# A nanobody against a DUF2147 protein

The surface this nanobody covers is a patch of β-strands and a loop bearing a tryptophan, on a DUF2147 domain-containing protein from Cytophagales. All structures and binding outcomes here come from computation, not measurement.

Target sequence: MKTLMLFLGLLLTSVSMNAQQSINGIWNTGQDNTTIEINSSTGKIHSSNNEKATIGKLIVKDLNKIDNAYKGKLYIIKKKRWVDVEFVPNGNSLTVTISKGWQSKTLMWNLVEKL

Starting nanobody: QVQLVESGGGLVQAGGSLRLSCAASGRTISNYIMGWFRQAQGKEREFVATIVGAAAMTYYTNSVKGRFTISRDDATNTVYLQMNSLKPEDTAIYYCAAKEIGPGNDSDLNQTKAYWGQGTQVTVSS

The two are predicted to dock like this:
């Protein structure tokens, strides 16, 4: 009984120290009920109430993990262009920082389903 | 309240290199968009480069791409501009700048927007 409890305590500690920073999943952007499925190095529109949003359209590309963040490109539908993006996972939230030149903006996406 | 102090400017021959430093104090720069701007005699201040985010996203004006590299050392709270293959047209006062990253719709928390250093002169002779 003591040995099993100690083993479970060590396992919980190991899981906590080895927490995954993966951002694979379906994320709600909070705009037009649009969700994005991120898988590995890309992200695609999963669902949307926006008539201009095409389901399956590539919206995130070239994702690379750098420390506790993911850096890549995000397509801005309204502006019809790709911008630099960073994703930082924090539990069921994803801090999204977009940048172009001297301008930068932070958004929050919320997890719908982990993959 | 961020204070910025540039250093590393000077006189250099065309084709040479310089490294500018921007020491920041008051707040950690990891939560800011950090940038370099320059102003040549008789001209408006123009954007040169920025660095932002945990993943160090960088952006450069076209005339310096491939020649200039912006970098950041969070442990020393310092931003750098490595300038290679310098040209006479790079002659200017170089300013370090910092701006807080805010939510797009949070205008009621409007902070003091940009902080500027005093500048450091770079002169590139032919």
């Amino acid at each position: 009984m003591k040995t099993l409890m100690l083993f479970l305590g060590l396992l919980l500690t190991s899981v906590s120290m080895n927490a995954q920073q993966s951002i694979n999943g379906i994320w709600n952007t909070g705009q037009d009920n649009t969700t994005i499925e991120i898988n590995s190095s890309t992200g695609k529109i999963h669902s949307s109430n926006n008539e201009k949003a095409t389901i399956g359209k590539l919206i995130v590309k070239d994702l690379n993990k750098i420390d506790n963040a993911y850096k890549g490109k995000l397509y801005i539908i309204k502006k019809k262009r790709w911008v630099d993006v960073e994703f930082v996972p924090n539990g069921n939230s994803l801090t999204v920082t977009i940048s172009k030149g001297w301008q930068s903006k932070t958004l929050m996406w919320n997890l719908v389903e982990k993959l | 309240q961020v204070q910025l102090v540039e250093s590393g400017g000077g006189l250099v021959q065309a084709g040479g290199s310089l490294r500018l430093s921007c020491a920041a104090s008051g707040r950690t720069i990891s939560n800011y968009i950090m940038g370099w701007f320059r102003q040549a005699q008789g001209k408006e201040r123009e954007f040169v480069a920025t660095i932002v985010g945990a993943a160090a996203m960088t952006y450069y004006t076209n005339s310096v791409k491939g020649r200039f590299t912006i970098s950041r050392d969070d442990a020393t709270n310092t931003v750098y501009l490595q300038m290679n293959s310098l040209k006479p047209e790079d002659t200017a006062i170089y300013y370090c700048a910092a701006k807080e990253i805010g939510p797009g719709n949070d205008s009621d928390l409007n902070q003091t927007k940009a902080y500027w250093g005093q500048g450091t002169q770079v002169t590139v002779s032919s």

Numbering is sequential along each chain, rather than by an antibody scheme. Initially, binder I33, F37, T50, A97 and K99 surround target W102, while CDR2 lies against the strands around target E86. Each mutant is compared with the working design, the best so far, and its changes carry forward only if predicted affinity improves.

## The CDR3 loop

Problem: What do P103V and S107Y do together in CDR3?

Solution: Predicted affinity rises, and this mutant becomes the working design. Binder S107 has no steady contact, whereas Y107 packs against target Q31, L74, I76, I98 and L107 and hydrogen-bonds to target W109 and the T29 backbone. Tyrosine suits such a greasy patch with polar partners nearby. Binder L109 also gains contacts, while position 103 only grazes the target before and after. The tyrosine is the likelier contributor, but the changes are not separated.

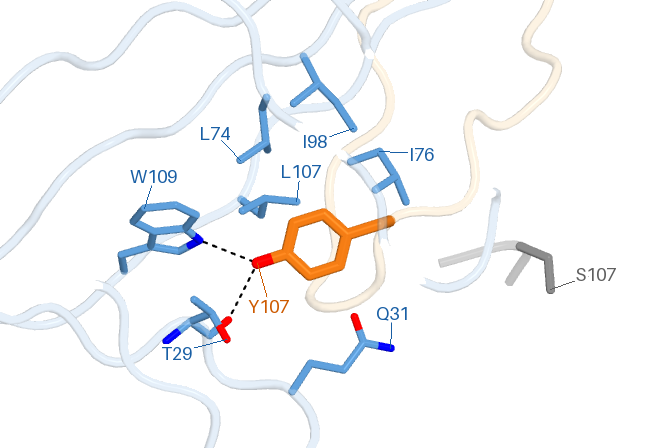
S107Y by target T29, I76, I98 and W109, with the old binder overlaid on the new pose, the old side chain gray, the new orange and target residues blue. These views use one predicted model apiece and draw its polar contacts as dashes; the description keeps to bonds found in a majority of the models.

Problem: How does G102P, also in CDR3, fare?

Solution: It is predicted to stabilize the complex and joins the working design. Glycine makes backbone hydrogen bonds with target S104 and T106. Proline keeps the T106 bond and rests against target S104 and K105. Replacing a very flexible residue may help hold the loop in shape.

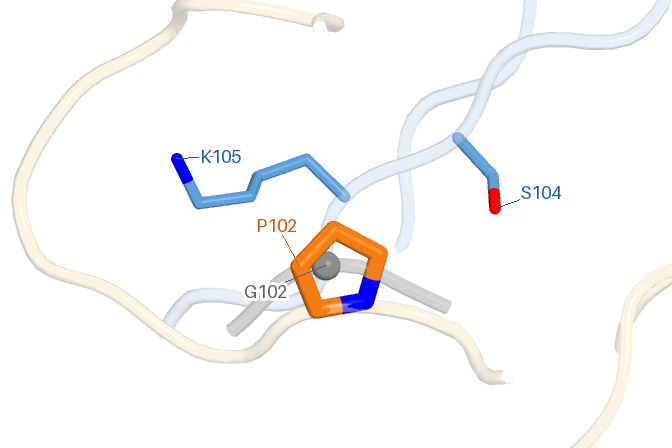
G102P beside target S104 and K105.

## The CDR1 and CDR3 contacts

Problem: What follows from G35L in CDR1?

Solution: Predicted affinity falls sharply. Glycine scarcely reaches target W102, and leucine presses against it. Meanwhile binder A97 loses its contact with that ring, and binder T50 and K99 lose hydrogen bonds to the target loop's backbone. Leucine probably takes up room the tryptophan needs.

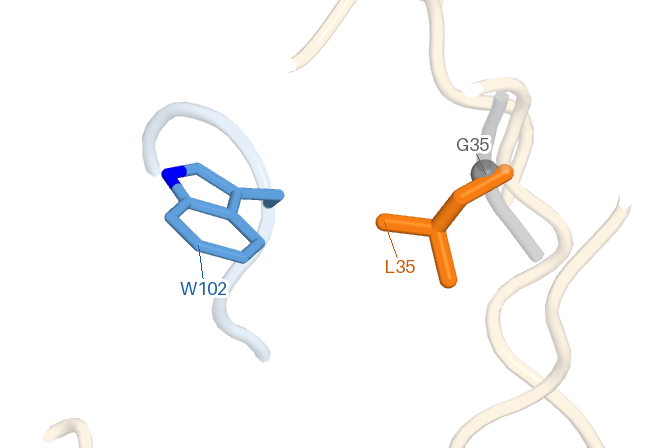
G35L beside target W102.

Problem: What happens with V103P and Y107G in CDR3?

Solution: The pair is expected to reduce affinity. Glycine retains none of the tyrosine's packing or hydrogen bonds, and proline only brushes target T106, where valine rests. Removing the ring plausibly matters most, though proline may also reshape the loop.

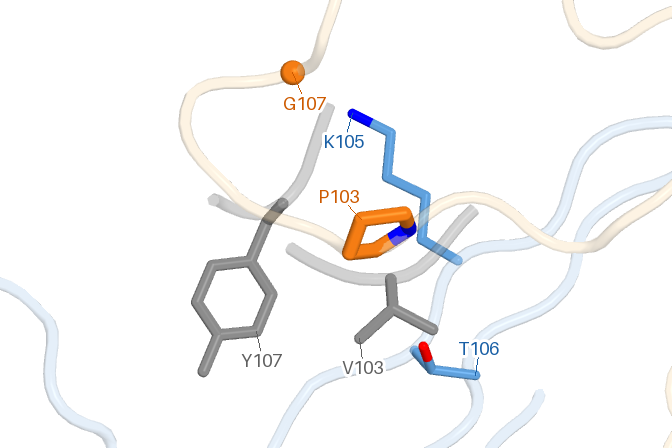
Y107G and V103P with target K105 and T106, the old binder overlaid on the new pose.

Problem: How does G35P in CDR1 compare?

Solution: It is predicted to destabilize the complex severely. Like leucine, proline contacts target W102 while the same interactions of binder T50, A97 and K99 disappear. Two different side chains having one effect suggests that this space needs to stay open.

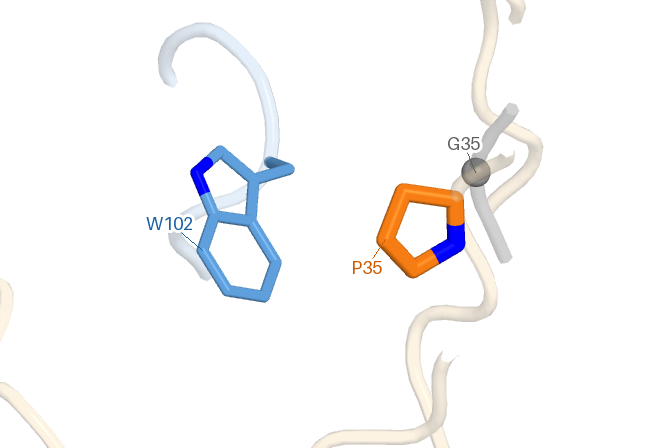
G35P beside target W102.

Problem: What is the effect of L109A in CDR3?

Solution: Predicted affinity holds steady. Leucine lies against target I98, Q103 and S104, while alanine just grazes Q103. Binder Y107 loses its bond to target W109, and binder N110 gains one to target K105. The leucine's packing appears dispensable or compensated.

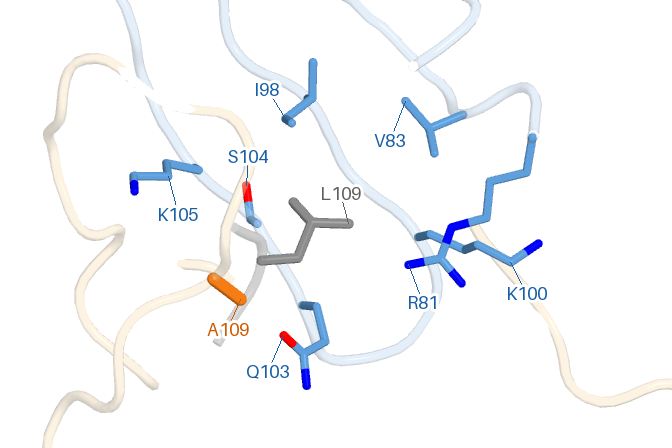
L109A near target I98, Q103 and S104.

Problem: Where does P102Q in CDR3 lead?

Solution: The complex is predicted to be about as stable. Glutamine keeps the backbone bond with target T106 but lacks proline's packing on target S104 and K105. The earlier gain may therefore owe more to replacing glycine than to proline's contacts.

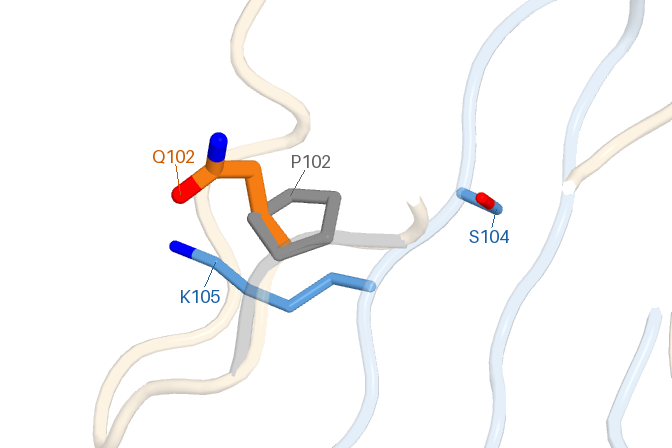
P102Q beside target S104 and K105.

Problem: What comes of combining A97S and D106K in CDR3?

Solution: Little change in affinity is expected. Serine, nearly as small as alanine, still touches target W102. Lysine gives up the aspartate's salt bridge with target K105 but preserves the backbone hydrogen bond. That charge pair seems to contribute little, unless the two changes offset each other.

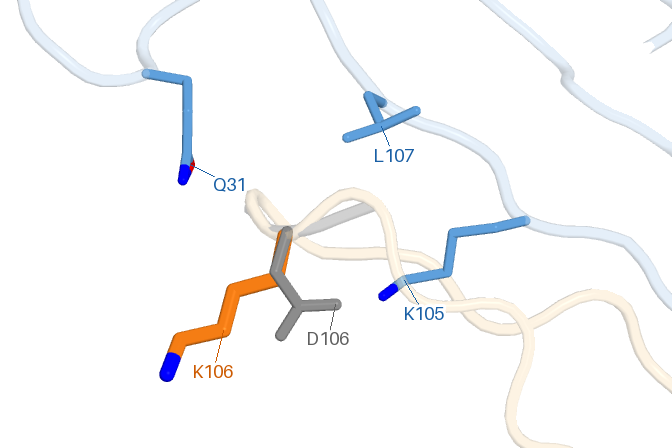
D106K near target Q31, K105 and L107.

## The target's tryptophan loop and adjoining strands

Problem: How does T50V in CDR2 affect the complex?

Solution: Its predicted stability is essentially unchanged. Valine has threonine's shape and still packs against target W102, but has no hydroxyl to bond with the target G101 backbone. That bond seems expendable, perhaps offset by new contacts from binder I33 and A56.

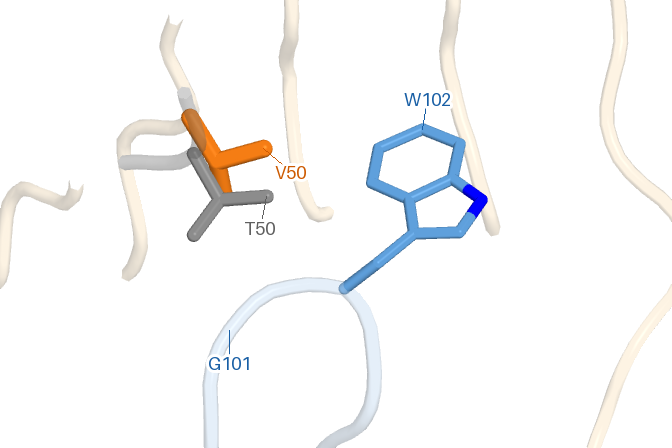
T50V beside target G101 and W102.

Problem: What does Q111H in CDR3 bring?

Solution: Predicted affinity stays level. Glutamine leans on target Q103, while histidine hardly reaches it, suggesting a minor contact.

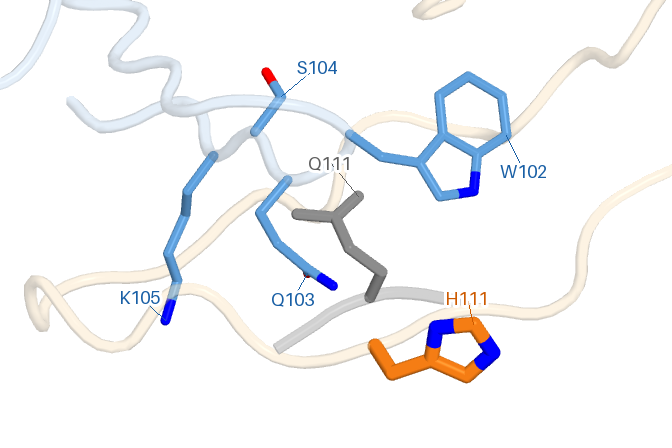
Q111H near target W102, Q103, S104 and K105.

Problem: And N110S, next door in CDR3?

Solution: No appreciable shift in affinity is expected. Both polar side chains only skim target S104, so there is little to gain or lose.

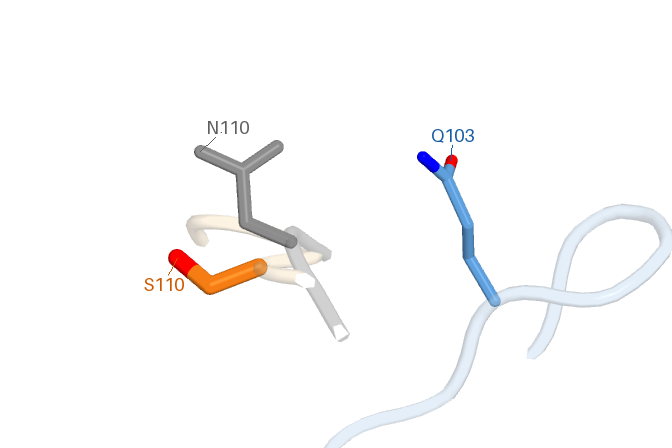
N110S near target Q103.

Problem: What results from I33Q in CDR1?

Solution: It is expected to enhance affinity, and the working design takes it on. Isoleucine offers only packing against target W102. Glutamine keeps that and hydrogen-bonds to the backbones of target G101 and S104, as well as the S104 side chain. Its amide, both donor and acceptor, suits the loop's exposed polar groups. These bonds apparently outweigh the loss of binder T50's bond to target G101 and of binder P102's packing.

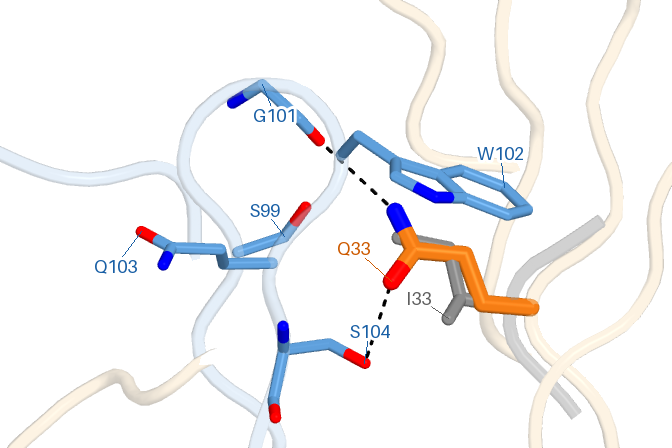
I33Q among target G101, W102, Q103 and S104.

Problem: How does V103R in CDR3 turn out?

Solution: Predicted affinity is much the same. Valine and arginine each only brush target T106, so the added length and charge find no partner.

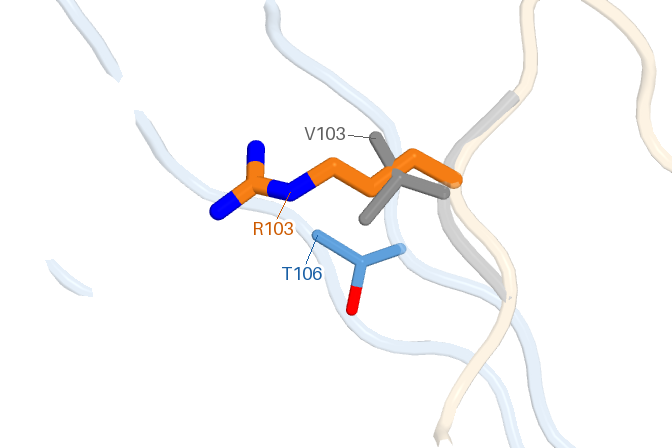
V103R beside target T106.

Problem: What about Y59N in CDR2?

Solution: It is predicted to leave stability roughly as it is. Tyrosine lies over target G101, whereas the shorter asparagine just grazes target D84 and G101. The ring seems unnecessary here.

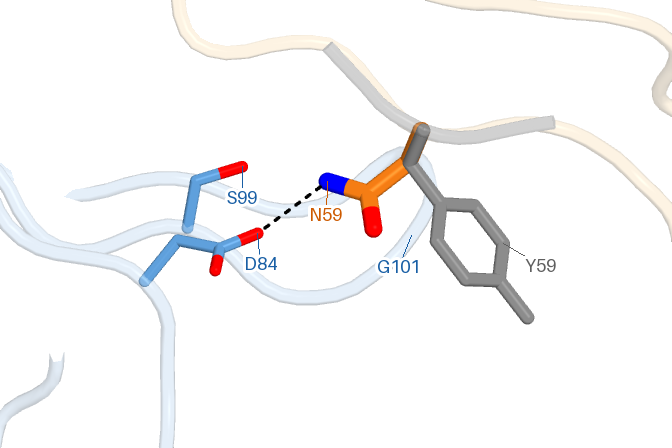
Y59N near target D84, S99 and G101.

## CDR3 and CDR2 along the sheet

Problem: What does G104R do in CDR3?

Solution: A steep fall in affinity is predicted. The backbone bond with target T106 survives, but arginine brings positive charge close to target K105. Binder Q33 and Y107 also lose their bonds to the backbones of target S104 and T29, respectively. Repulsion is one likely cause. Since lysine is tolerated at binder 106, the loop may also need glycine's small size or backbone freedom here.

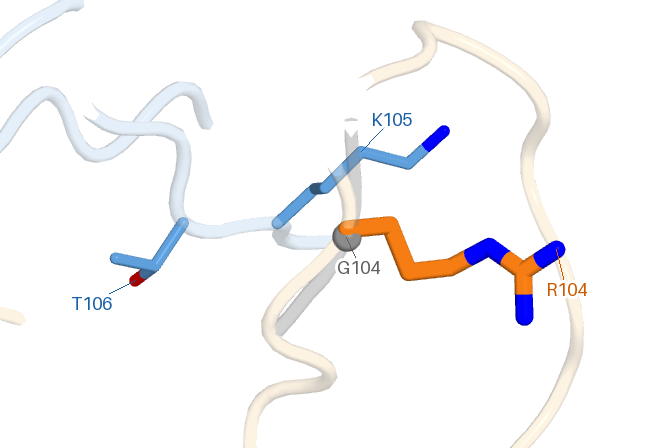
G104R beside target K105 and T106.

Problem: What is the outcome of L109F in CDR3?

Solution: Expected affinity barely moves. Phenylalanine keeps leucine's packing with target I98, Q103 and S104 and extends to target S99, K100 and K105. As with alanine, the extent of contact at this position does not track the prediction.

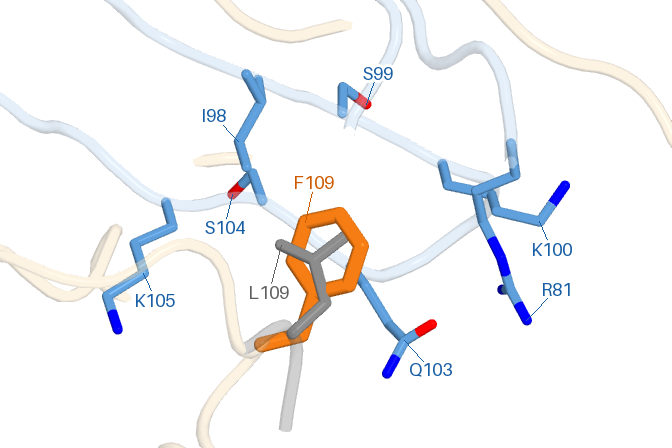
L109F among target I98, K100, Q103 and K105.

Problem: How do P102G and Y107H fare together in CDR3?

Solution: They are predicted to destabilize the complex greatly. Position 102 swaps its backbone partner from target T106 to S104. Histidine, smaller and more polar than tyrosine, makes no steady contact, abandoning the patch around target I76 and I98. Both changes may contribute, since glycine at 102 has already compared poorly with proline.

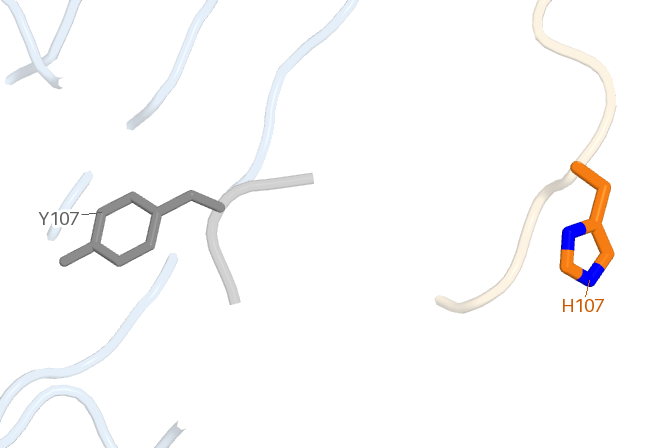
Y107H, with the old binder overlaid on the new pose.

Problem: What happens with A54P in CDR2?

Solution: The predicted effect on affinity is negligible. Proline has no backbone NH and loses alanine's hydrogen bond to target E86, but packs against that residue instead. Binder A55 gains a backbone bond to target K71, which may even out the trade.

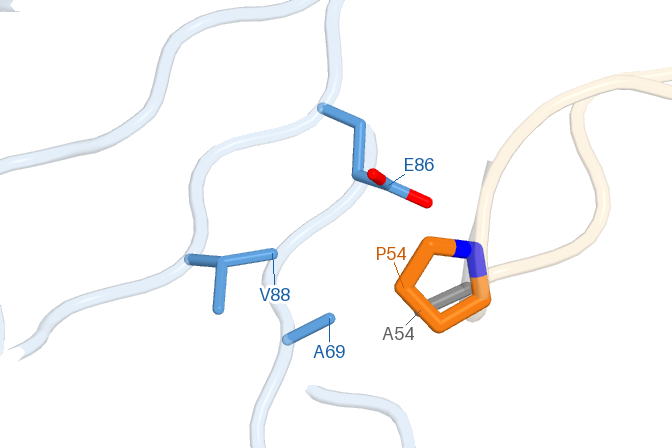
A54P near target A69, E86 and V88.

## The interface as a whole

The best design carries I33Q, G102P, P103V and S107Y. Its predicted affinity is far above the starting nanobody's, and its interface is modelled with confidence.

Final nanobody: QVQLVESGGGLVQAGGSLRLSCAASGRTISNYQMGWFRQAQGKEREFVATIVGAAAMTYYTNSVKGRFTISRDDATNTVYLQMNSLKPEDTAIYYCAAKEIPVGNDYDLNQTKAYWGQGTQVTVSS

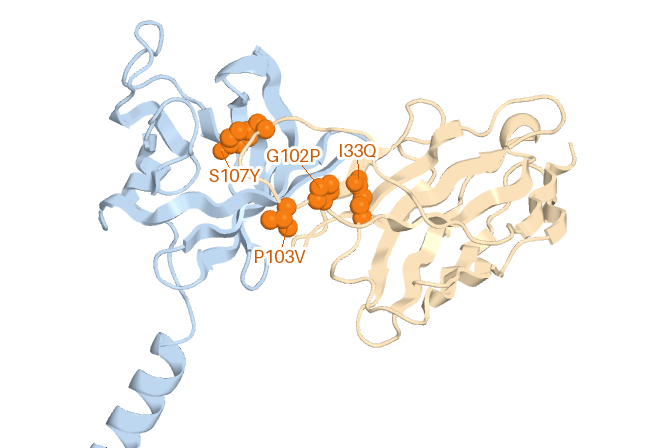
The final complex, with the target pale blue, the binder pale orange and side chains that differ from the start as orange spheres.

The predictions favor a roomy cradle for target W102, lined by binder F37, F47, T50, A97 and K99. They favor glycine at 35 to leave space, and glutamine at 33 to pack on the ring while hydrogen-bonding to its loop. Binder A55 and M57 cover the strands around target E86 throughout, though neither is varied.

In CDR3, they favor backbone pairing with target T106, with proline or glutamine at 102 and glycine at 104. Tyrosine at 107 appears to anchor the loop on target I76, I98 and L107, although it is only ever changed alongside another residue. Positions 50, 54, 59, 103, 106 and 109 to 111 tolerate the replacements tried.

The predictions argue against filling the space at 35, placing arginine at 104 beside target K105, or giving up the tyrosine's reach at 107.